User: What surface does this 67-residue minibinder cover on its target, the molybdopterin synthase catalytic subunit from Alphaproteobacteria?

Target: MSVTLQPDDFDISSELDALIGGRTSVGAAVTFTGLVRDMVKDQRISAMTLEHYPAMAQAELERIEAEAHAKWPDLTDSRIIHRFGTLEPGDRIVLVITLSSHRQVAFEAAEFIMDFLKTRAPFWKKESLADGQSDWVKASLKDDEALDRWKEQ

Starting binder: MSEEMKLFKGEFEDYIKKEKKENPPEEAKKQIRSNMKNFVEIVRGMGLKEKDIEESVREFEEMIEAQ

Backbone model:
């Protein structure tokens, strides 16, 4: 199991093959890839910039991967790659791979990892509109989501 | 304060400085406070000490309001 934070794209097929490593005990592999969409709240974007805390993001993603292996002892292996920097519509953002002898374990572990990434990821984003305007479009939307999370706690 | 907490605190301080340099003051403060709530949740989830978290937040607020 490993976590990589990188600006560059990744090759899903190569990462999957490398992770399996020829192990015939693997009966199921789940891959999930997040993509940059071209629209946010009915506004067309030209780019999304992801920034992060390098040490904290690495530590948090490693903690989540370790929790998945603890919750599913039959999880054979896993891989997380998360991109940062400026991405364009259609670009890959994240890769999660889970391997198991049992497909239900592979699916559940991948979903657990992604649910955590969606709610507690140590990344922040700025979105640029297609007309080349302000990086400020997302600031108010992000504040609303953060406030809602505090209300639930 | 643990070495791990010092490292994460330093990273967030660098973020504060960058955000204030690159964005208008009102938008920077808003964004920083939003991300500070997330920072707090993450370090609490890691089991870092509440006293260190509270001290760090006070220092972050001072940096947010500084000119």
């Amino acid at each position: 199991m490993s976590v990589t934070l990188q600006p560059d794209d990744f090759d899903i097929s190569s990462e999957l093959d490398a992770l399996i490593g020829g192990r015939t005990s693997v009966g199921a592999a789940v891959t999930f890839t997040g993509l940059v969409r071209d629209m946010v709240k009915d506004q067309r974007i030209s780019a999304m910039t992801l920034e992060h805390y390098p040490a904290m993001a690495q530590a948090e993603l490693e903690r989540i991967e370790a929790e998945a292996h603890a919750k599913w002892p039959d999880l054979t292996d896993s891989r997380i790659i998360h991109r940062f920097g400026t991405l364009e519509p259609g670009d890959r953002i994240v890769l999660v791979i889970t391997l198991s002898s049992h497909r239900q374990v592979a699916f559940e572990a991948a979903e657990f990892i992604m649910d955590f990434l969606k709610t507690r990821a140590p990344f922040w984003k700025k979105e640029s509109l297609a007309d080349g305007q302000s990086d400020w479009v997302k600031a108010s939307l992000k504040d609303d989501e953060a406030l809602d999370r505090w209300k639930e706690q | 304060m643990s070495e791990e907490m010092k490292l994460f605190k330093g990273e967030f301080e660098d973020y504060i400085k960058k955000e204030k340099k690159e964005n208008p003051p009102e938008e920077a403060k808003k964004q920083i406070r939003s991300n500070m709530k997330n920072f707090v949740e993450i370090v609490r989830g890691m089991g870092l000490k509440e006293k260190d978290i509270e001290e760090s937040v006070r220092e972050f607020e001072e940096m947010i309001e500084a000119q």

Model: Two binder helices cover a helical stretch of the target from Pro54 to Arg63, along with nearby loop and strand residues including Tyr53, Ala121, Pro122 and Trp124. Every structure and binding outcome here is computed rather than measured.

User: Does asparagine in place of the binder's Tyr15 improve or worsen binding?

Model: It worsens predicted binding. Tyrosine rests against the target's Tyr53 and Trp124, while asparagine reaches only Tyr53. A small polar amide is probably a poor substitute for a ring here. The starting design remains the current lead.

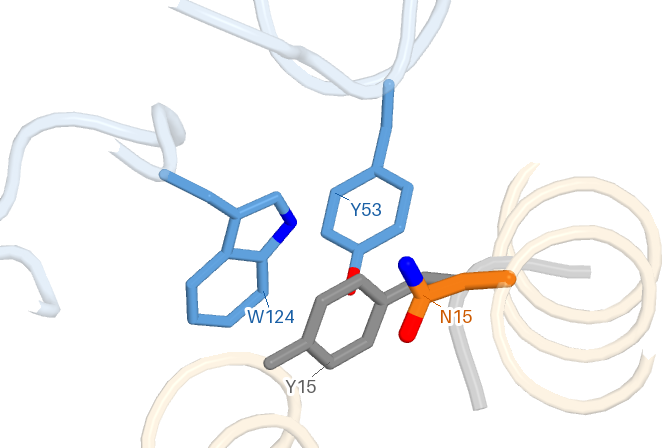
Asparagine (orange) in place of Tyr15 (gray), with the target's Tyr53 and Trp124 in blue. Only one of the repeated predictions is pictured each time, with dashes for its possible hydrogen bonds; the discussion ignores those that don't recur across predictions.

User: I'm thinking about lysine in place of Glu41. Worth it?

Model: Not for binding; no real difference is expected. Either side chain only grazes the target's Arg120, which may be why reversing the charge matters so little. Glu41 stays.

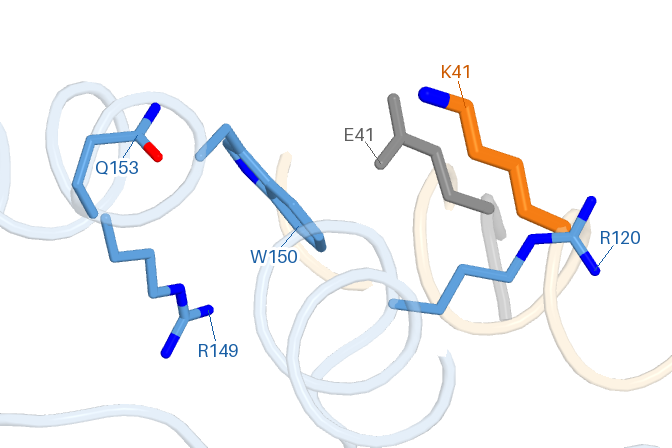
Lysine in place of Glu41, with the target's Arg120, Arg149 and Trp150.

User: Where does the candidate with alanine in place of Ser34 land relative to the current lead?

Model: On par, by prediction. Serine has no consistent partner in this design, and alanine touches the target's Lys138. That small contact brings no evident benefit, and the change is not kept.

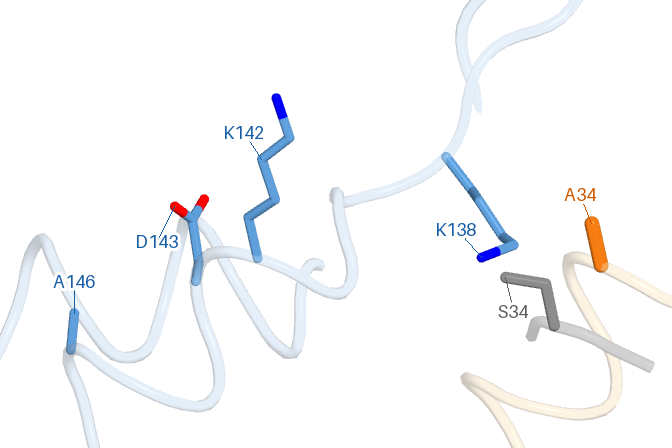
Alanine in place of Ser34, with the target's Lys138, Lys142 and Asp143.

User: Does aspartate in place of Glu41 compromise recognition of the target?

Model: No, modelled recognition is unaffected. The shorter acid brushes the target's Arg120 just as glutamate does, suggesting a peripheral position. The current lead stands.

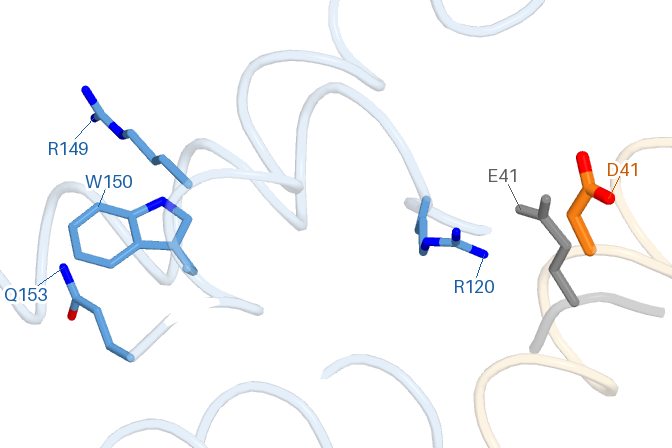
Aspartate in place of Glu41, with the target's Arg120, Arg149 and Trp150.

User: What does aspartate in place of Glu11 do to affinity?

Model: It reduces predicted affinity, so Glu11 stays. Glutamate lies against the target's Tyr53, Pro54 and Ala55 and hydrogen-bonds to the backbone of Ala55 and Met56. The aspartate candidate cannot be placed reliably. With the same charge but one carbon fewer, it may fall short of that backbone.

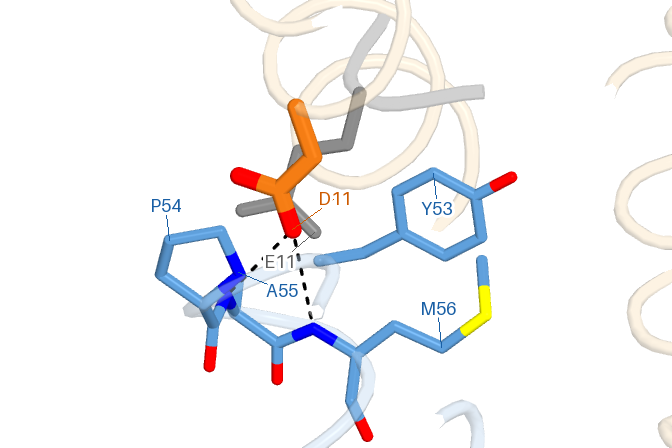
Aspartate in place of Glu11, with target residues Tyr53 through Met56.

User: If methionine in place of Glu19 were the only difference, would binding remain the same?

Model: No, it is predicted to increase. Glutamate has no lasting contact, whereas methionine reaches the target's Trp136. A flexible, nonpolar side chain plausibly suits that broad aromatic ring. This candidate becomes the current lead.

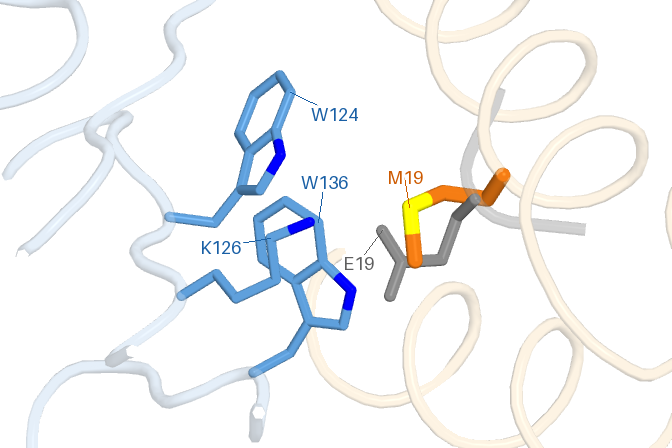
Methionine in place of Glu19, with the target's Trp124, Lys126 and Trp136.

User: Can you tell me whether glutamine in place of Asn38 improves or worsens binding?

Model: It greatly improves predicted binding. Asn38 hydrogen-bonds to the target's Ala121 backbone in the starting design, but has no stable contact in the current lead. Glutamine makes that bond and also rests on the target's Pro122, probably thanks to its extra reach.

Elsewhere, binder Asn35 gains a hydrogen bond to target Tyr53, and binder Glu22 no longer sits close to the like-charged target Glu51. Both may contribute. Gln38 joins Met19 in the current lead.

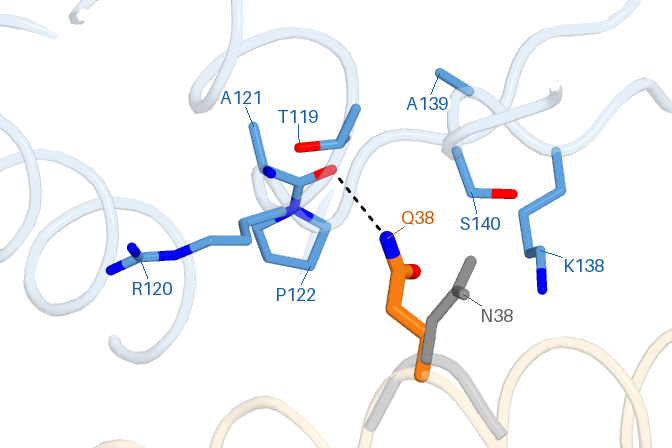
Glutamine in place of Asn38, with the target's Ala121, Pro122 and Lys138.

User: Is arginine in place of Glu11 worth making?

Model: Probably not; binding is predicted to fall sharply. No dependable bound arrangement emerges. Glutamate likely accepts hydrogen bonds from the backbone NH groups of target Ala55 and Met56, near the start of a helix, a role that bulky, positive arginine cannot fill. The change is dropped.

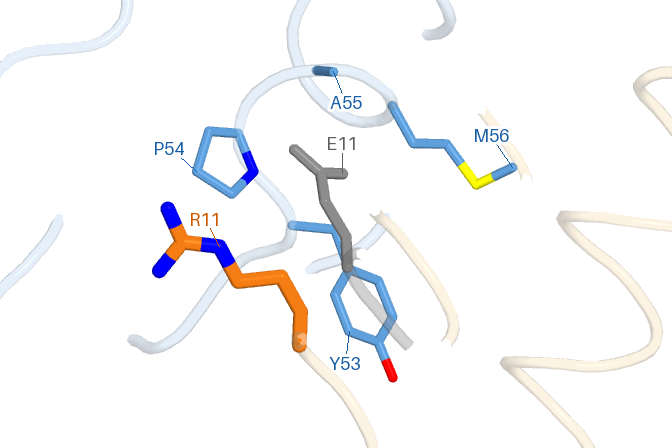
Arginine in place of Glu11, with target residues Tyr53 through Met56.

User: Where does methionine in place of Tyr15 land against the current lead?

Model: Far below it in predicted binding. Methionine still touches the target's Tyr53 and Trp124, and adds contact with Met56 and a backbone hydrogen bond to Tyr53. But the binder shifts: its Leu7 leaves target Ala55, its Phe8 leaves target Met56, and its Phe12 trades target Tyr53 for Met56. Its Glu22 also nears target Glu51 again.

Together with the asparagine result, this suggests that the rigid ring helps seat the whole helix. Tyr15 stays.

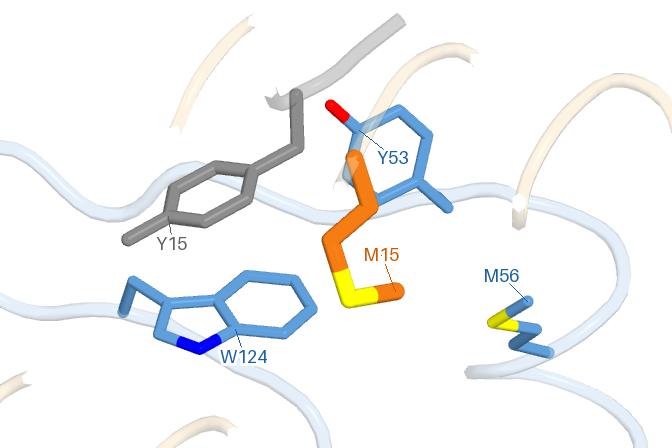
Methionine in place of Tyr15, with the target's Tyr53, Met56 and Trp124.

User: Does leucine in place of Phe12 compromise recognition?

Model: Yes, severely, according to the prediction. Both side chains contact the target's Tyr53, though the candidate loses a backbone hydrogen bond between binder Ser34 and target Lys138. Ring-to-ring packing may matter, but the contacts do not fully explain so large a drop. Phe12 is retained.

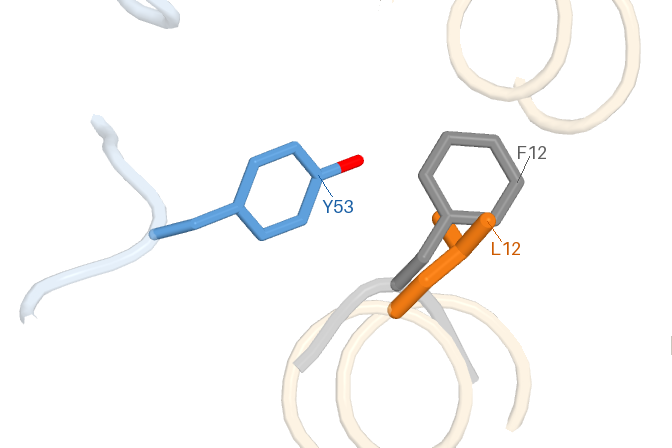
Leucine in place of Phe12, with the target's Tyr53.

User: What happens to affinity with leucine in place of Glu11?

Model: Computed affinity falls steeply, and the binder's placement becomes uncertain. Leucine offers nonpolar bulk, but its side chain cannot reproduce glutamate's hydrogen bonds to the target's Ala55 and Met56, which probably accounts for the loss. The current lead is unchanged.

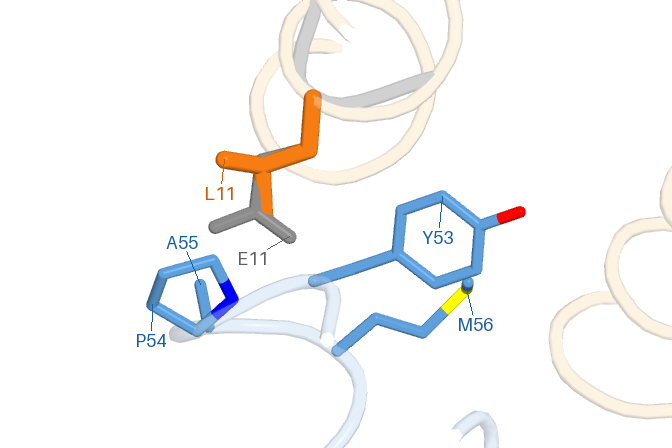
Leucine in place of Glu11, overlaid on the earlier design's pose, with target residues Tyr53 through Met56.

User: With aspartate in place of Gln38 as the only difference, would binding stay the same?

Model: No, it is expected to decrease. Aspartate exchanges glutamine's contacts with the target's Ala121 and Pro122 for a salt bridge to Lys138. Binder Glu41 gains a salt bridge to target Arg120, while binder Asn35 loses its bond to target Tyr53. The new charge pairs apparently fail to repay these losses, so Gln38 stays.

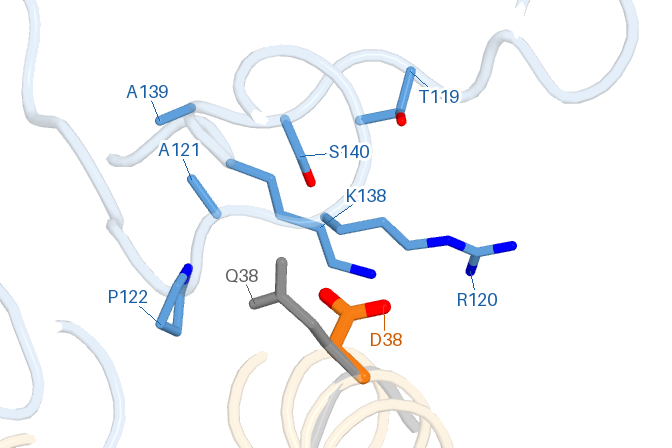
Aspartate in place of Gln38, with the target's Arg120, Ala121, Pro122 and Lys138.

User: Is binding better or worse with proline in place of Glu11?

Model: Much worse in the prediction, which finds no convincing way to seat this candidate. Proline cannot make glutamate's bonds to the target backbone and may also distort the binder's first helix. It is not carried forward.

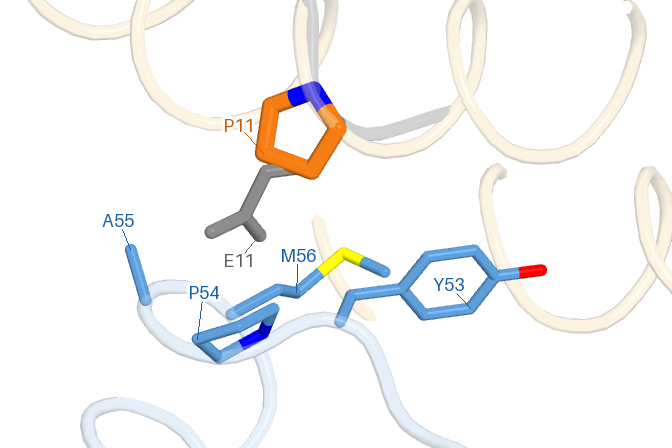
Proline in place of Glu11, overlaid on the earlier design's pose, with target residues Tyr53 through Met56.

User: How about tyrosine in place of Phe8? Worth it?

Model: Not for binding, which is expected to stay about level. Either ring covers the target's Ala55, Met56 and Ala59, so the added hydroxyl seems tolerated. Binder Glu22 approaches target Glu51 without an evident net cost. Phe8 stays.

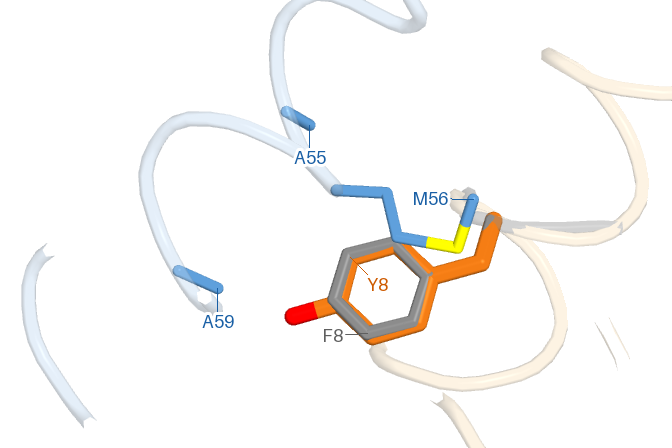
Tyrosine in place of Phe8, with the target's Ala55, Met56 and Ala59.

User: Where does the candidate with histidine in place of Gln38 stand?

Model: Far below the current lead, as modelled. Histidine hydrogen-bonds to the target backbone at Arg120 instead of Ala121 and lacks the Pro122 contact. The bond from binder Asn35 to target Tyr53 also disappears. Glutamine stays; its length and flexible amide seem to fit this loop better than asparagine, aspartate or histidine.

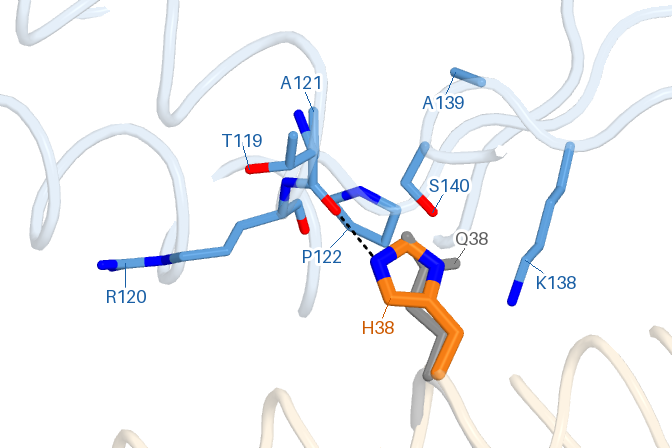
Histidine in place of Gln38, with the target's Arg120, Ala121 and Pro122.

User: Is recognition compromised by phenylalanine in place of Leu7?

Model: Yes, a large loss is predicted. Leucine sits against the target's Ala55, while the phenylalanine candidate has no trustworthy bound position. The ring may be too bulky here, though there are no reliable contacts to confirm that. Leu7 remains.

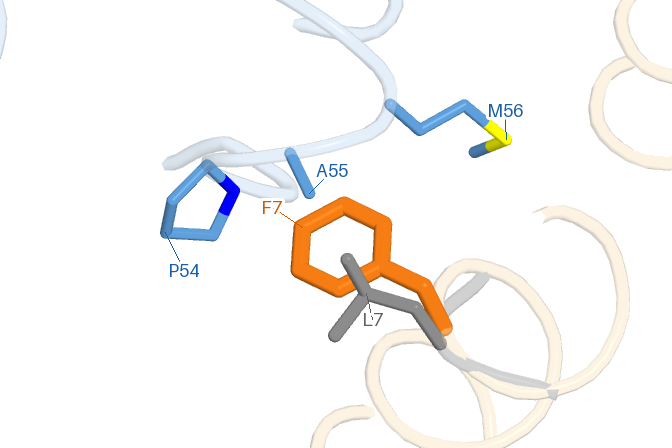
Phenylalanine in place of Leu7, overlaid on the earlier design's pose, with the target's Pro54, Ala55 and Met56.

User: What does isoleucine in place of Leu7 do to affinity?

Model: It leaves predicted affinity about the same. Isoleucine only skims the target's Ala55, so leucine's closer contact seems less important than avoiding extra bulk. The change is not adopted.

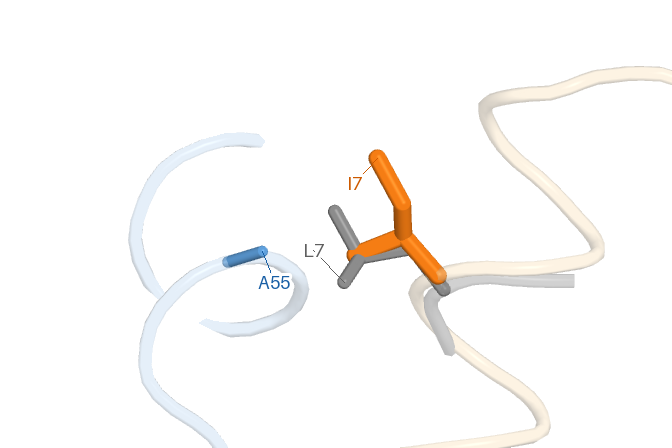
Isoleucine in place of Leu7, with the target's Ala55.

User: Which design comes out best overall?

Model: The one with methionine in place of Glu19 and glutamine in place of Asn38. It is predicted to bind far better than the starting design, with a confidently modelled interface.

Final binder: MSEEMKLFKGEFEDYIKKMKKENPPEEAKKQIRSNMKQFVEIVRGMGLKEKDIEESVREFEEMIEAQ

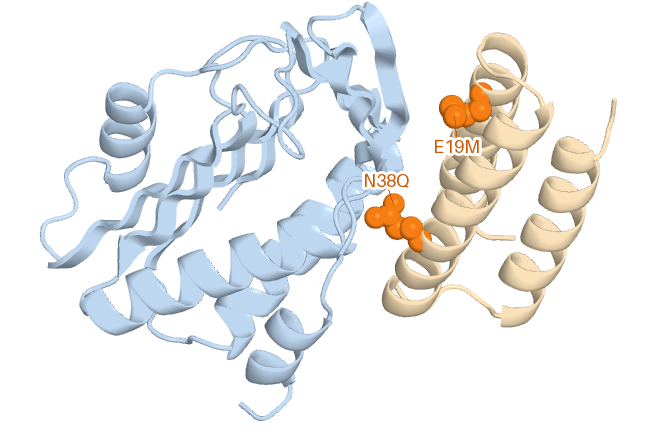
The final complex, with the target pale blue, the binder pale orange, and the binder's changed side chains, Met19 and Gln38, as orange spheres.

User: So what does this target want from a binder?

Model: On the binder's first helix, the predictions favor glutamate at 11 to bond with the target backbone at Ala55 and Met56, and aromatic rings at 12 and 15 against target Tyr53, the latter also meeting Trp124. Position 8 accepts phenylalanine or tyrosine, and position 7 leucine or isoleucine. Methionine is favored over glutamate at 19, although its contact with target Trp136 is not a steady feature of the final model.

On the second helix, they favor glutamine at 38 for the target's Ala121 and Pro122, accompanied by the bond from binder Asn35 to target Tyr53. The binder's nonpolar Phe39, Ile42 and Met46 cover the target helix, but no candidate tests them. Positions 34 and 41 tolerate the changes tried.

The predictions argue against shortening or replacing the acid at 11, removing the rings at 12 or 15, putting a ring at 7, or trading the glutamine at 38 for a salt bridge or a different backbone bond.